# Mutating a minibinder against an Aspergillus GRF-like zinc ribbon domain-containing protein

Target sequence: MDPTSPHWAIRKAPRCLTCGSETRHRRTSRNNPNGNAGRPLYECTNSKCLKFSCFGDMRGVLMENPACNCSSLLHSRLQIAGRDRQYPRALHYTCAVGRCSYFSYLTNERDEKIIYTDPILAPAEMARRGL

Starting binder: MNEEMREFIEEQKEYLEKEAKKYGGKFEKEFEKMLKELDLVQENLFEEDPNPYYIEMYKKRIREGVEEFLKKIEEEDKSSSQ

Predicted starting complex, target first:
Amino acid sequence: MDPTSPHWAIRKAPRCLTCGSETRHRRTSRNNPNGNAGRPLYECTNSKCLKFSCFGDMRGVLMENPACNCSSLLHSRLQIAGRDRQYPRALHYTCAVGRCSYFSYLTNERDEKIIYTDPILAPAEMARRGL
Amino acid sequence: MNEEMREFIEEQKEYLEKEAKKYGGKFEKEFEKMLKELDLVQENLFEEDPNPYYIEMYKKRIREGVEEFLKKIEEEDKSSSQ
């Protein structure tokens, strides 16, 4: 089966790490320009928070990824850092199930952050790249 | 819940329970923690039947994690016996 399929894989909605409220199933806008159009996610239900918790699929969750901080048995998720991060478009690992704040930049052999400089493509193509 | 993954996790739990008996309760808390980590995997994965790649990926991760845990327990037991 193609790992690029945008189906729900994460069964349990996490609690929001910012405010502790429940999260719910959502999907990104079909007009999302960052390669995530229609992508399943969990989002905080607290109207004063509404923060993103995690994507709900397996995109970016690969065998070679490090384990998350919340469990030695759960792979982290590889993502492209958003504009609000210190290093926009840097590749990083994060908790795939939204249960902890694990965050680690990918670096090359010279300890330099790896930046995604290619065009942002359609979701299926981004998924094939492991993103 | 994916049935193959459920069966695999139950097999690993049974294996851990049998291994824990070898130590007569000496490492009860450690074994409980490892069993809870398996429960966490089961609790969070998978909502829909996954691509077989992910089933094999998590089976591998779990086998390696259980074996590494048991190796650490054996080494700790030998150290505390001296």

Every structure and outcome here is computed, and none is confirmed by experiment.

## p.Tyr54Arg

Q: What is the predicted verdict on p.Tyr54Arg: a help, a hindrance or neither?

A: A large hindrance. In binder helix 3, Tyr54 rests against target Met58 and hydrogen-bonds to its backbone. Flexible, charged arginine probably cannot replace that aromatic surface, though the variant has no reliable pose to inspect. The starting design remains the baseline.

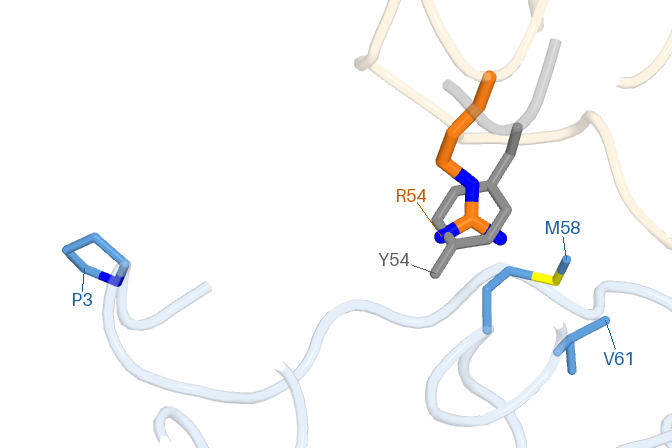
p.Tyr54Arg, old side chain gray and new orange, with target Pro3, Met58 and Val61 in blue. In every panel, a dashed line is a polar contact in that particular model; the text follows the consensus of the predictions, so the two can differ.

## p.Glu37Gln + p.Glu43Leu + p.Glu48Ile

Q: Is predicted binding gained or reduced with these mutations?

A: Reduced, and the pose becomes uncertain. In helix 2, Glu37 hydrogen-bonds to target Ser72 and Glu43 forms a salt bridge with target Lys12. Loop residue Glu48 pairs backbones with target Trp8. Leucine cannot keep the salt bridge, but no single mutation can be blamed.

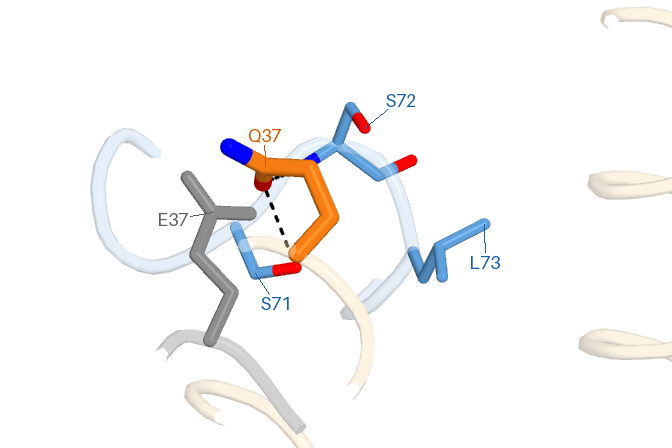
p.Glu37Gln with target Ser71, Ser72 and Leu73.

## p.Asn51Asp

Q: How would predicted binding shift if the binder took on p.Asn51Asp?

A: It would strengthen. Asn51, in the loop before helix 3, touches target Pro3, whereas aspartate finds no lasting partner, so the contacts don't explain the gain. Asp51 joins the baseline.

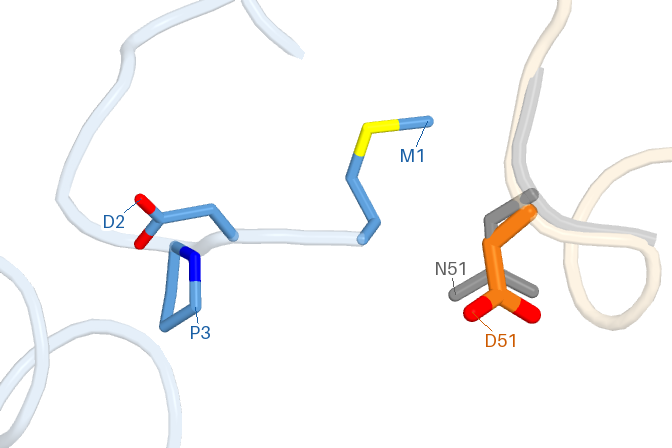
p.Asn51Asp with target Met1, Asp2 and Pro3.

## p.Glu47Lys + p.Glu48Ser + p.Tyr53Val

Q: Were the binder to carry these mutations, how would it be expected to fare?

A: Far worse than the baseline, with no dependable pose. Loop residues Glu47 and Glu48 lie along the target's His7–Arg11 stretch, and Tyr53 in helix 3 hydrogen-bonds to target Met63's backbone. Lysine may be repelled by Arg11, and valine lacks tyrosine's hydroxyl, but these effects aren't separated.

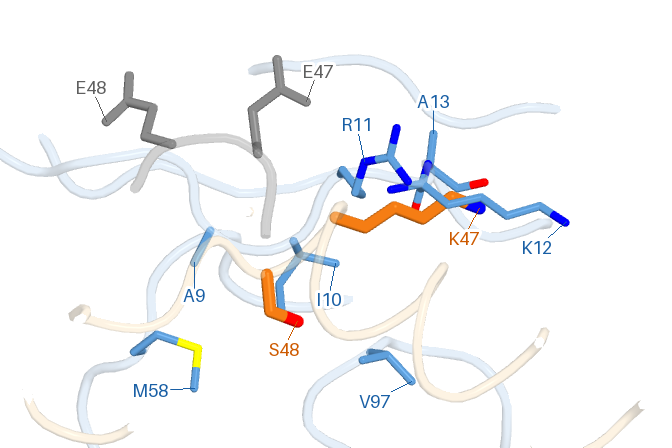
p.Glu48Ser and p.Glu47Lys laid onto the earlier pose, with target Ala9, Ile10, Arg11 and Lys12.

## p.Glu30Lys + p.Lys60Glu + p.Arg61Ile

Q: Do these mutations tighten or loosen the modelled complex?

A: They tighten it. Position 30 in helix 2 has no stable target contact either way. In helix 3, Glu60 rests on target Met63, which Lys60 only grazes. Ile61 gives up arginine's hydrogen bonds to target Asn65 and His75 and settles against Met63 and His75. Nonpolar packing may suit this patch, though the credit belongs to the set. All three enter the baseline.

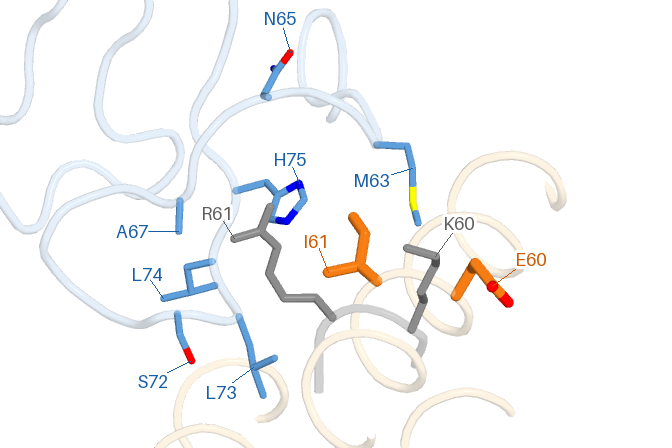
p.Arg61Ile and p.Lys60Glu with target Met63, Asn65 and His75.

## p.Ile61Arg

Q: Is p.Ile61Arg a predicted help, a hindrance or neither?

A: A hindrance. Arginine recovers its hydrogen bonds to target Asn65 and His75 but leaves Met63. This isolates isoleucine's contribution: compact nonpolar packing here appears to be worth more than those bonds.

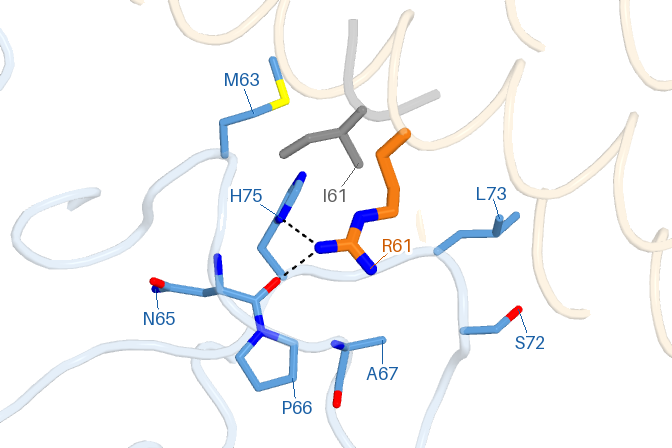
p.Ile61Arg with target Met63, Asn65, Leu73 and His75.

## p.Glu37Asp

Q: Is predicted binding gained or reduced with p.Glu37Asp?

A: Gained. Aspartate keeps glutamate's hydrogen bonds to target Ser72, lies closer against it, and adds a backbone hydrogen bond to target Ser71. Binder Leu40 also meets Ser71. The shorter side chain probably lets helix 2 nestle against this loop. Asp37 joins the baseline.

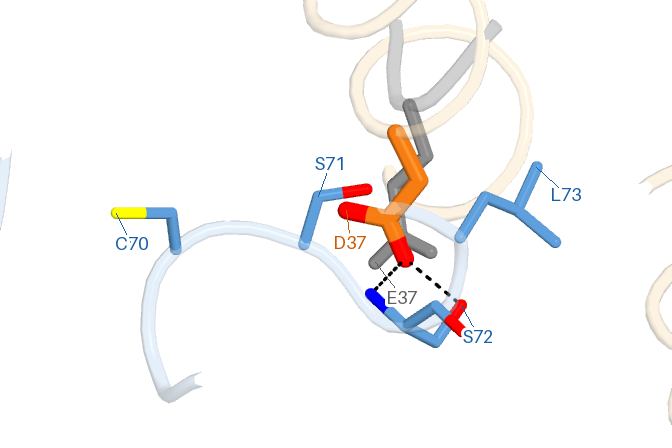
p.Glu37Asp with target Ser71, Ser72 and Leu73.

## p.Asn44Ile + p.Lys71Glu + p.Glu76Leu

Q: How would predicted binding shift with these mutations?

A: It would weaken. At the end of helix 2, Ile44 retains asparagine's contacts with target Arg11 and Val97 and adds Lys12 and Arg99, but binder Phe46 loses target Met58. Binder positions 71 and 76 in helix 3 stay off the interface. The cause cannot be assigned from this variant alone.

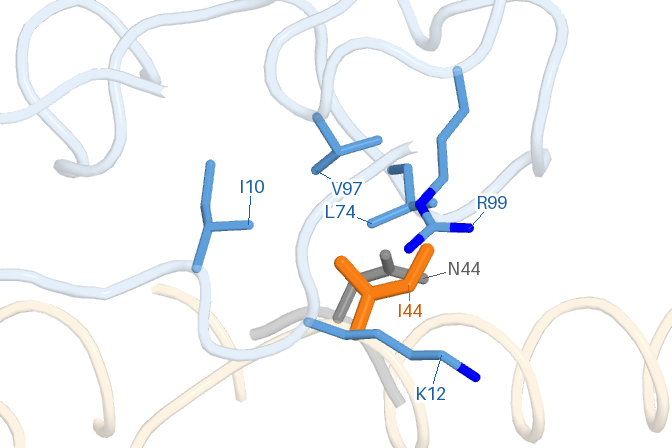
p.Asn44Ile with target Lys12, Val97 and Arg99.

## p.Asp37Pro

Q: Were the binder to carry p.Asp37Pro, how would it be expected to fare?

A: Worse than the baseline. The hydrogen bonds to target Ser71 and Ser72 vanish, leaving only contact with Leu73. Proline has no polar side chain and can distort a helix, either of which could explain the loss.

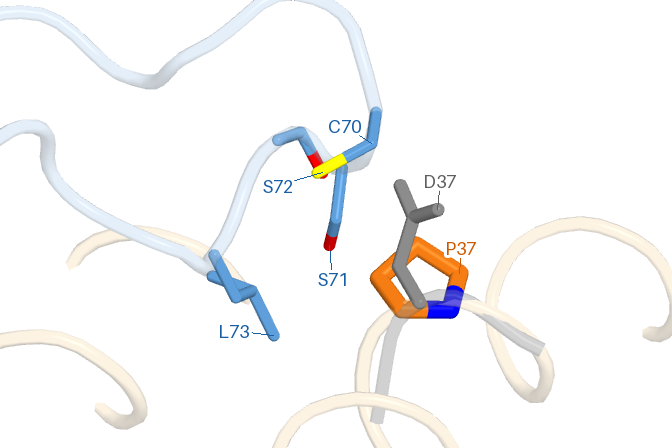
p.Asp37Pro with target Ser71, Ser72 and Leu73.

## p.Gly65Lys

Q: Does p.Gly65Lys tighten or loosen the modelled complex?

A: It loosens it. Gly65 in helix 3 just brushes target Leu73, while lysine presses against it. A long, charged side chain may crowd this leucine, which binder helix 2 already covers.

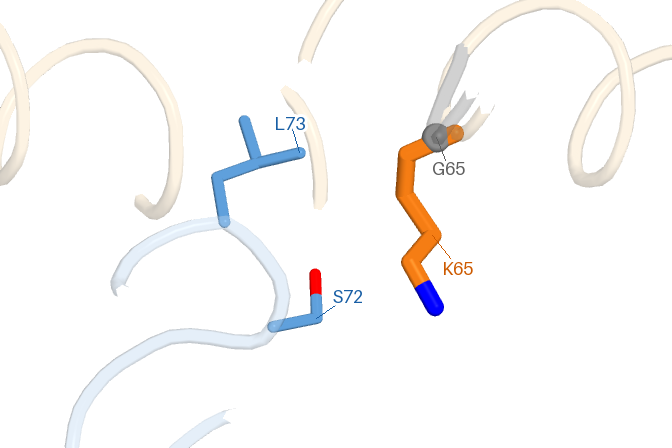
p.Gly65Lys with target Ser72 and Leu73.

## p.Gln42Gly

Q: What is the predicted verdict on p.Gln42Gly: help, hindrance or neither?

A: Neither, really. This helix 2 residue hydrogen-bonds to target Arg11 through its backbone, which glycine does too, so the side chain seems dispensable. The baseline keeps Gln42.

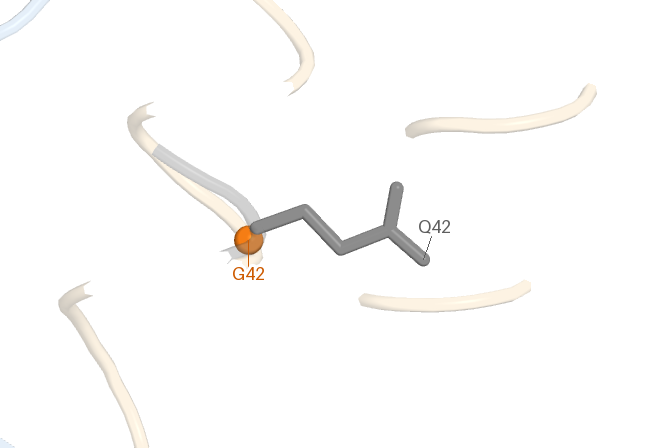
p.Gln42Gly, with no target residue close enough to draw.

## p.Asn44Ile

Q: Is predicted binding gained or reduced with p.Asn44Ile alone?

A: Reduced. Isoleucine again reaches target Lys12 and Arg99, but binder Met1 and Gln42 lose target Arg11, and binder Leu40 loses target Ser71. The branched side chain may unsettle the helix end, costing its neighbours their contacts.

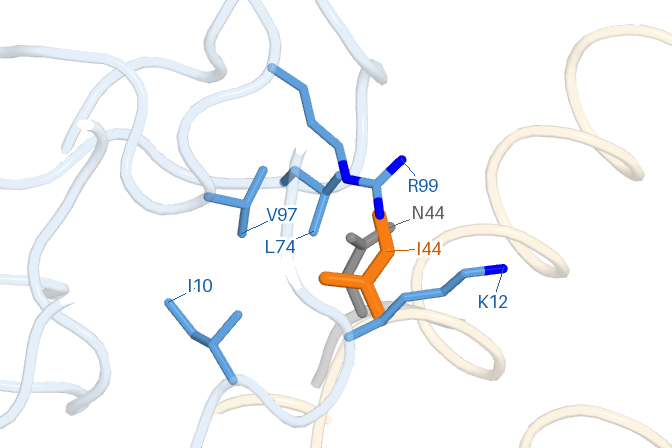
p.Asn44Ile with target Lys12, Val97 and Arg99.

## p.Asn44Thr + p.Glu60Lys + p.Ile61Arg

Q: How would predicted binding shift with this combination?

A: It would weaken greatly. Thr44 keeps the backbone bond to target Arg11 but loses Val97. Lys60 still touches target Met63, while Arg61 leaves it, and binder Phe46 parts from target Met58. Arg61 alone is already unfavorable, so the other mutations plausibly deepen the loss.

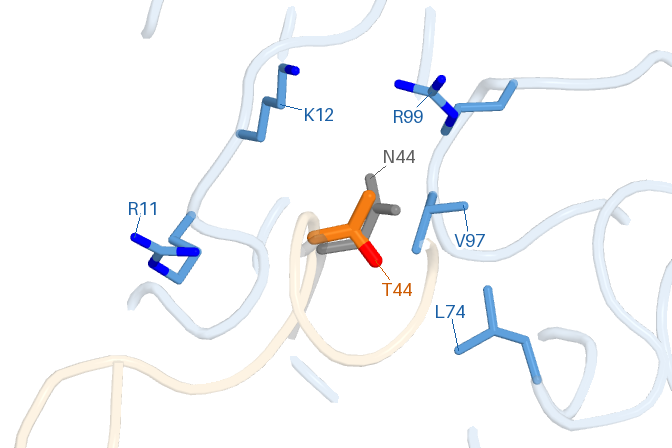
p.Asn44Thr with target Arg11, Val97 and Arg99.

## p.Ile61Tyr

Q: Were the binder to carry p.Ile61Tyr, how would it be expected to fare?

A: Far worse than the baseline. Tyrosine hydrogen-bonds to the backbone of target Val61 and Met63, but binder Met57 loses both residues and binder Phe46 loses target Met58. The ring is probably too bulky, displacing useful packing.

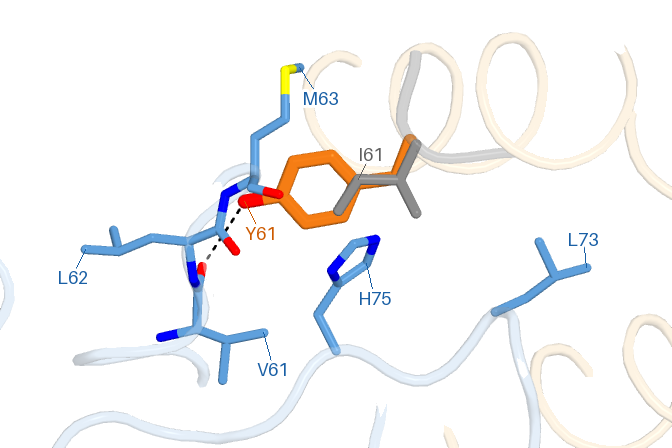
p.Ile61Tyr with target Val61, Leu62, Met63 and His75.

## p.Asn44Glu

Q: Does p.Asn44Glu tighten or loosen the modelled complex?

A: It loosens it. Glutamate keeps the contacts with target Arg11 and Val97 and adds a salt bridge to Arg99, so the contacts don't account for the decline. Asparagine may simply suit the backbone shape at this helix end better than isoleucine, threonine or glutamate.

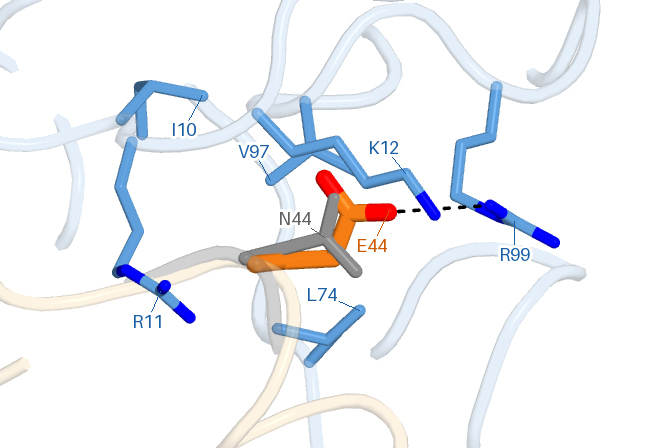
p.Asn44Glu with target Arg11, Val97 and Arg99.

## p.Asp51Glu

Q: Is p.Asp51Glu a predicted help, a hindrance or neither?

A: Neither. In the current baseline Asp51 skims target His7, while the longer glutamate reaches target Met1. Both contacts seem peripheral, and Asp51 stays.

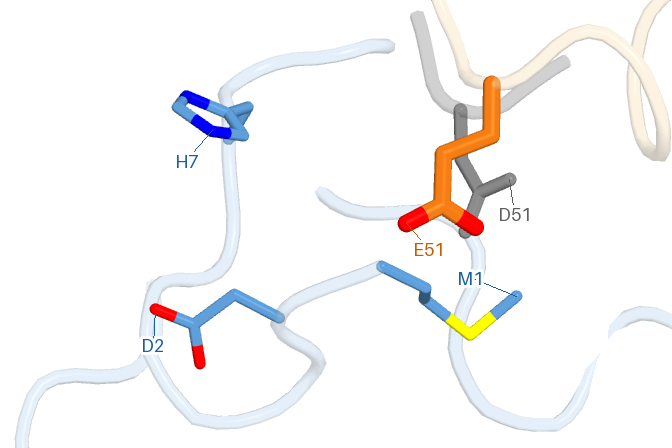
p.Asp51Glu with target Met1, Asp2 and His7.

## p.Glu64Lys

Q: Is predicted binding gained or reduced with p.Glu64Lys?

A: It is essentially unchanged. Lysine lies against target Met63, which glutamate only grazes. Charge appears to matter little at this helix 3 position, and the baseline keeps Glu64.

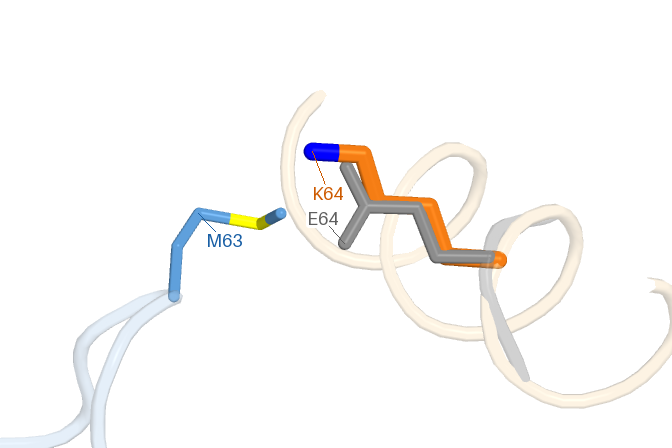
p.Glu64Lys with target Met63.

## p.Asp51Tyr

Q: How would predicted binding shift with p.Asp51Tyr?

A: It would hardly move. Tyrosine goes beyond aspartate's light touch on target His7 and covers Ser5 as well. Since a neutral ring does about as well as either acid, charge alone is unlikely to explain aspartate's advantage over asparagine. Asp51 stays.

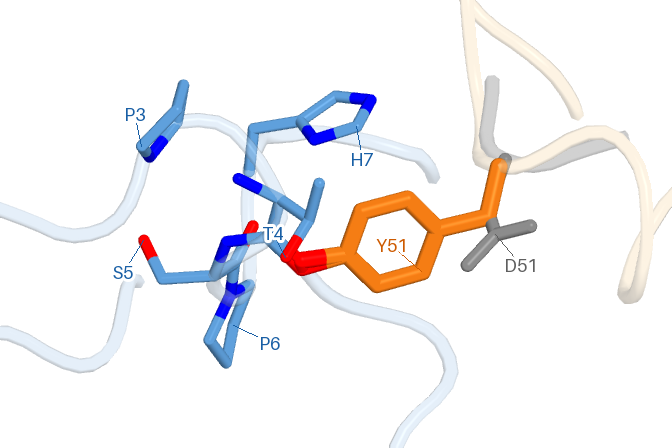
p.Asp51Tyr with target Ser5 and His7.

## p.Glu43Asp + p.Glu47Asp + p.Met57Arg

Q: Were the binder to carry these mutations, how would it be expected to fare?

A: Worse than the baseline. Asp43 loses the salt bridge to target Lys12, and Asp47 scarcely reaches target Trp8, Ala9 and Arg11. In helix 3, Arg57 gives up methionine's packing on target Val61, Leu62 and Met63. Shorter acids and a charge on a nonpolar patch could each contribute.

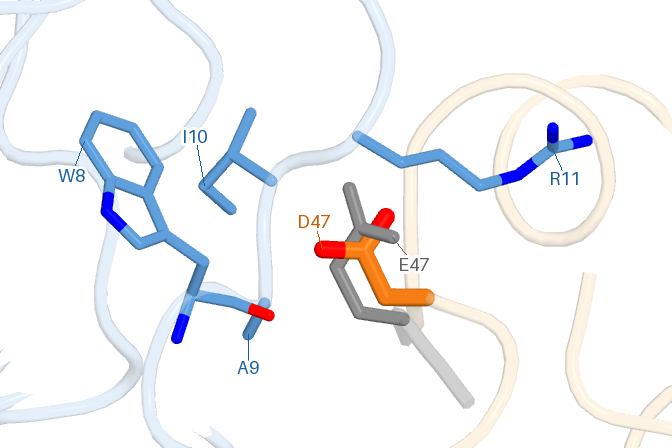
p.Glu47Asp with target Trp8, Ala9, Ile10 and Arg11.

## What the target wants from a binder

The best design carries p.Glu30Lys + p.Glu37Asp + p.Asn51Asp + p.Lys60Glu + p.Arg61Ile. It is predicted to bind far better than the starting binder, with a confidently modelled interface.

Final binder: MNEEMREFIEEQKEYLEKEAKKYGGKFEKKFEKMLKDLDLVQENLFEEDPDPYYIEMYKEIIREGVEEFLKKIEEEDKSSSQ

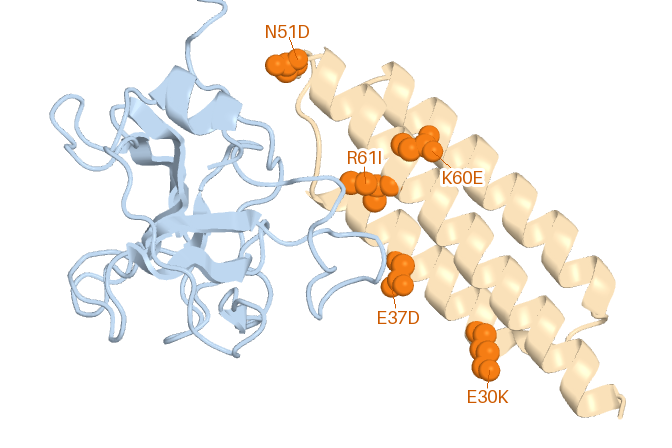
The final complex, target pale blue and binder pale orange, with side chains that differ from the start as orange spheres.

The predictions favor nonpolar packing on the target's loops. Binder Phe46, Tyr54 and Tyr58 cover target Met58, Met57 lies across target Val61 to Met63, and a compact Ile61 meets target Met63 and His75. Binder Met34, Leu38 and Val41 surround target Leu73.

Among polar residues, they favor a short aspartate at binder position 37, hydrogen-bonded to target Ser71 and Ser72, and asparagine at 44, pairing backbones with target Arg11. Full-length glutamates at 43 and 47 reach target Lys12 and Trp8, Ala9 and Arg11, though they are tested only in combinations. Binder positions 42 and 64 tolerate the mutations tried, and 51 accepts aspartate, glutamate or tyrosine.

The predictions argue against arginine at binder position 54 or 61, tyrosine at 61, proline at 37, lysine at 65, and isoleucine or glutamate at 44. An added hydrogen bond or salt bridge is no guarantee of a gain, and the side chains that fare best tend to fit their space without disturbing their neighbours.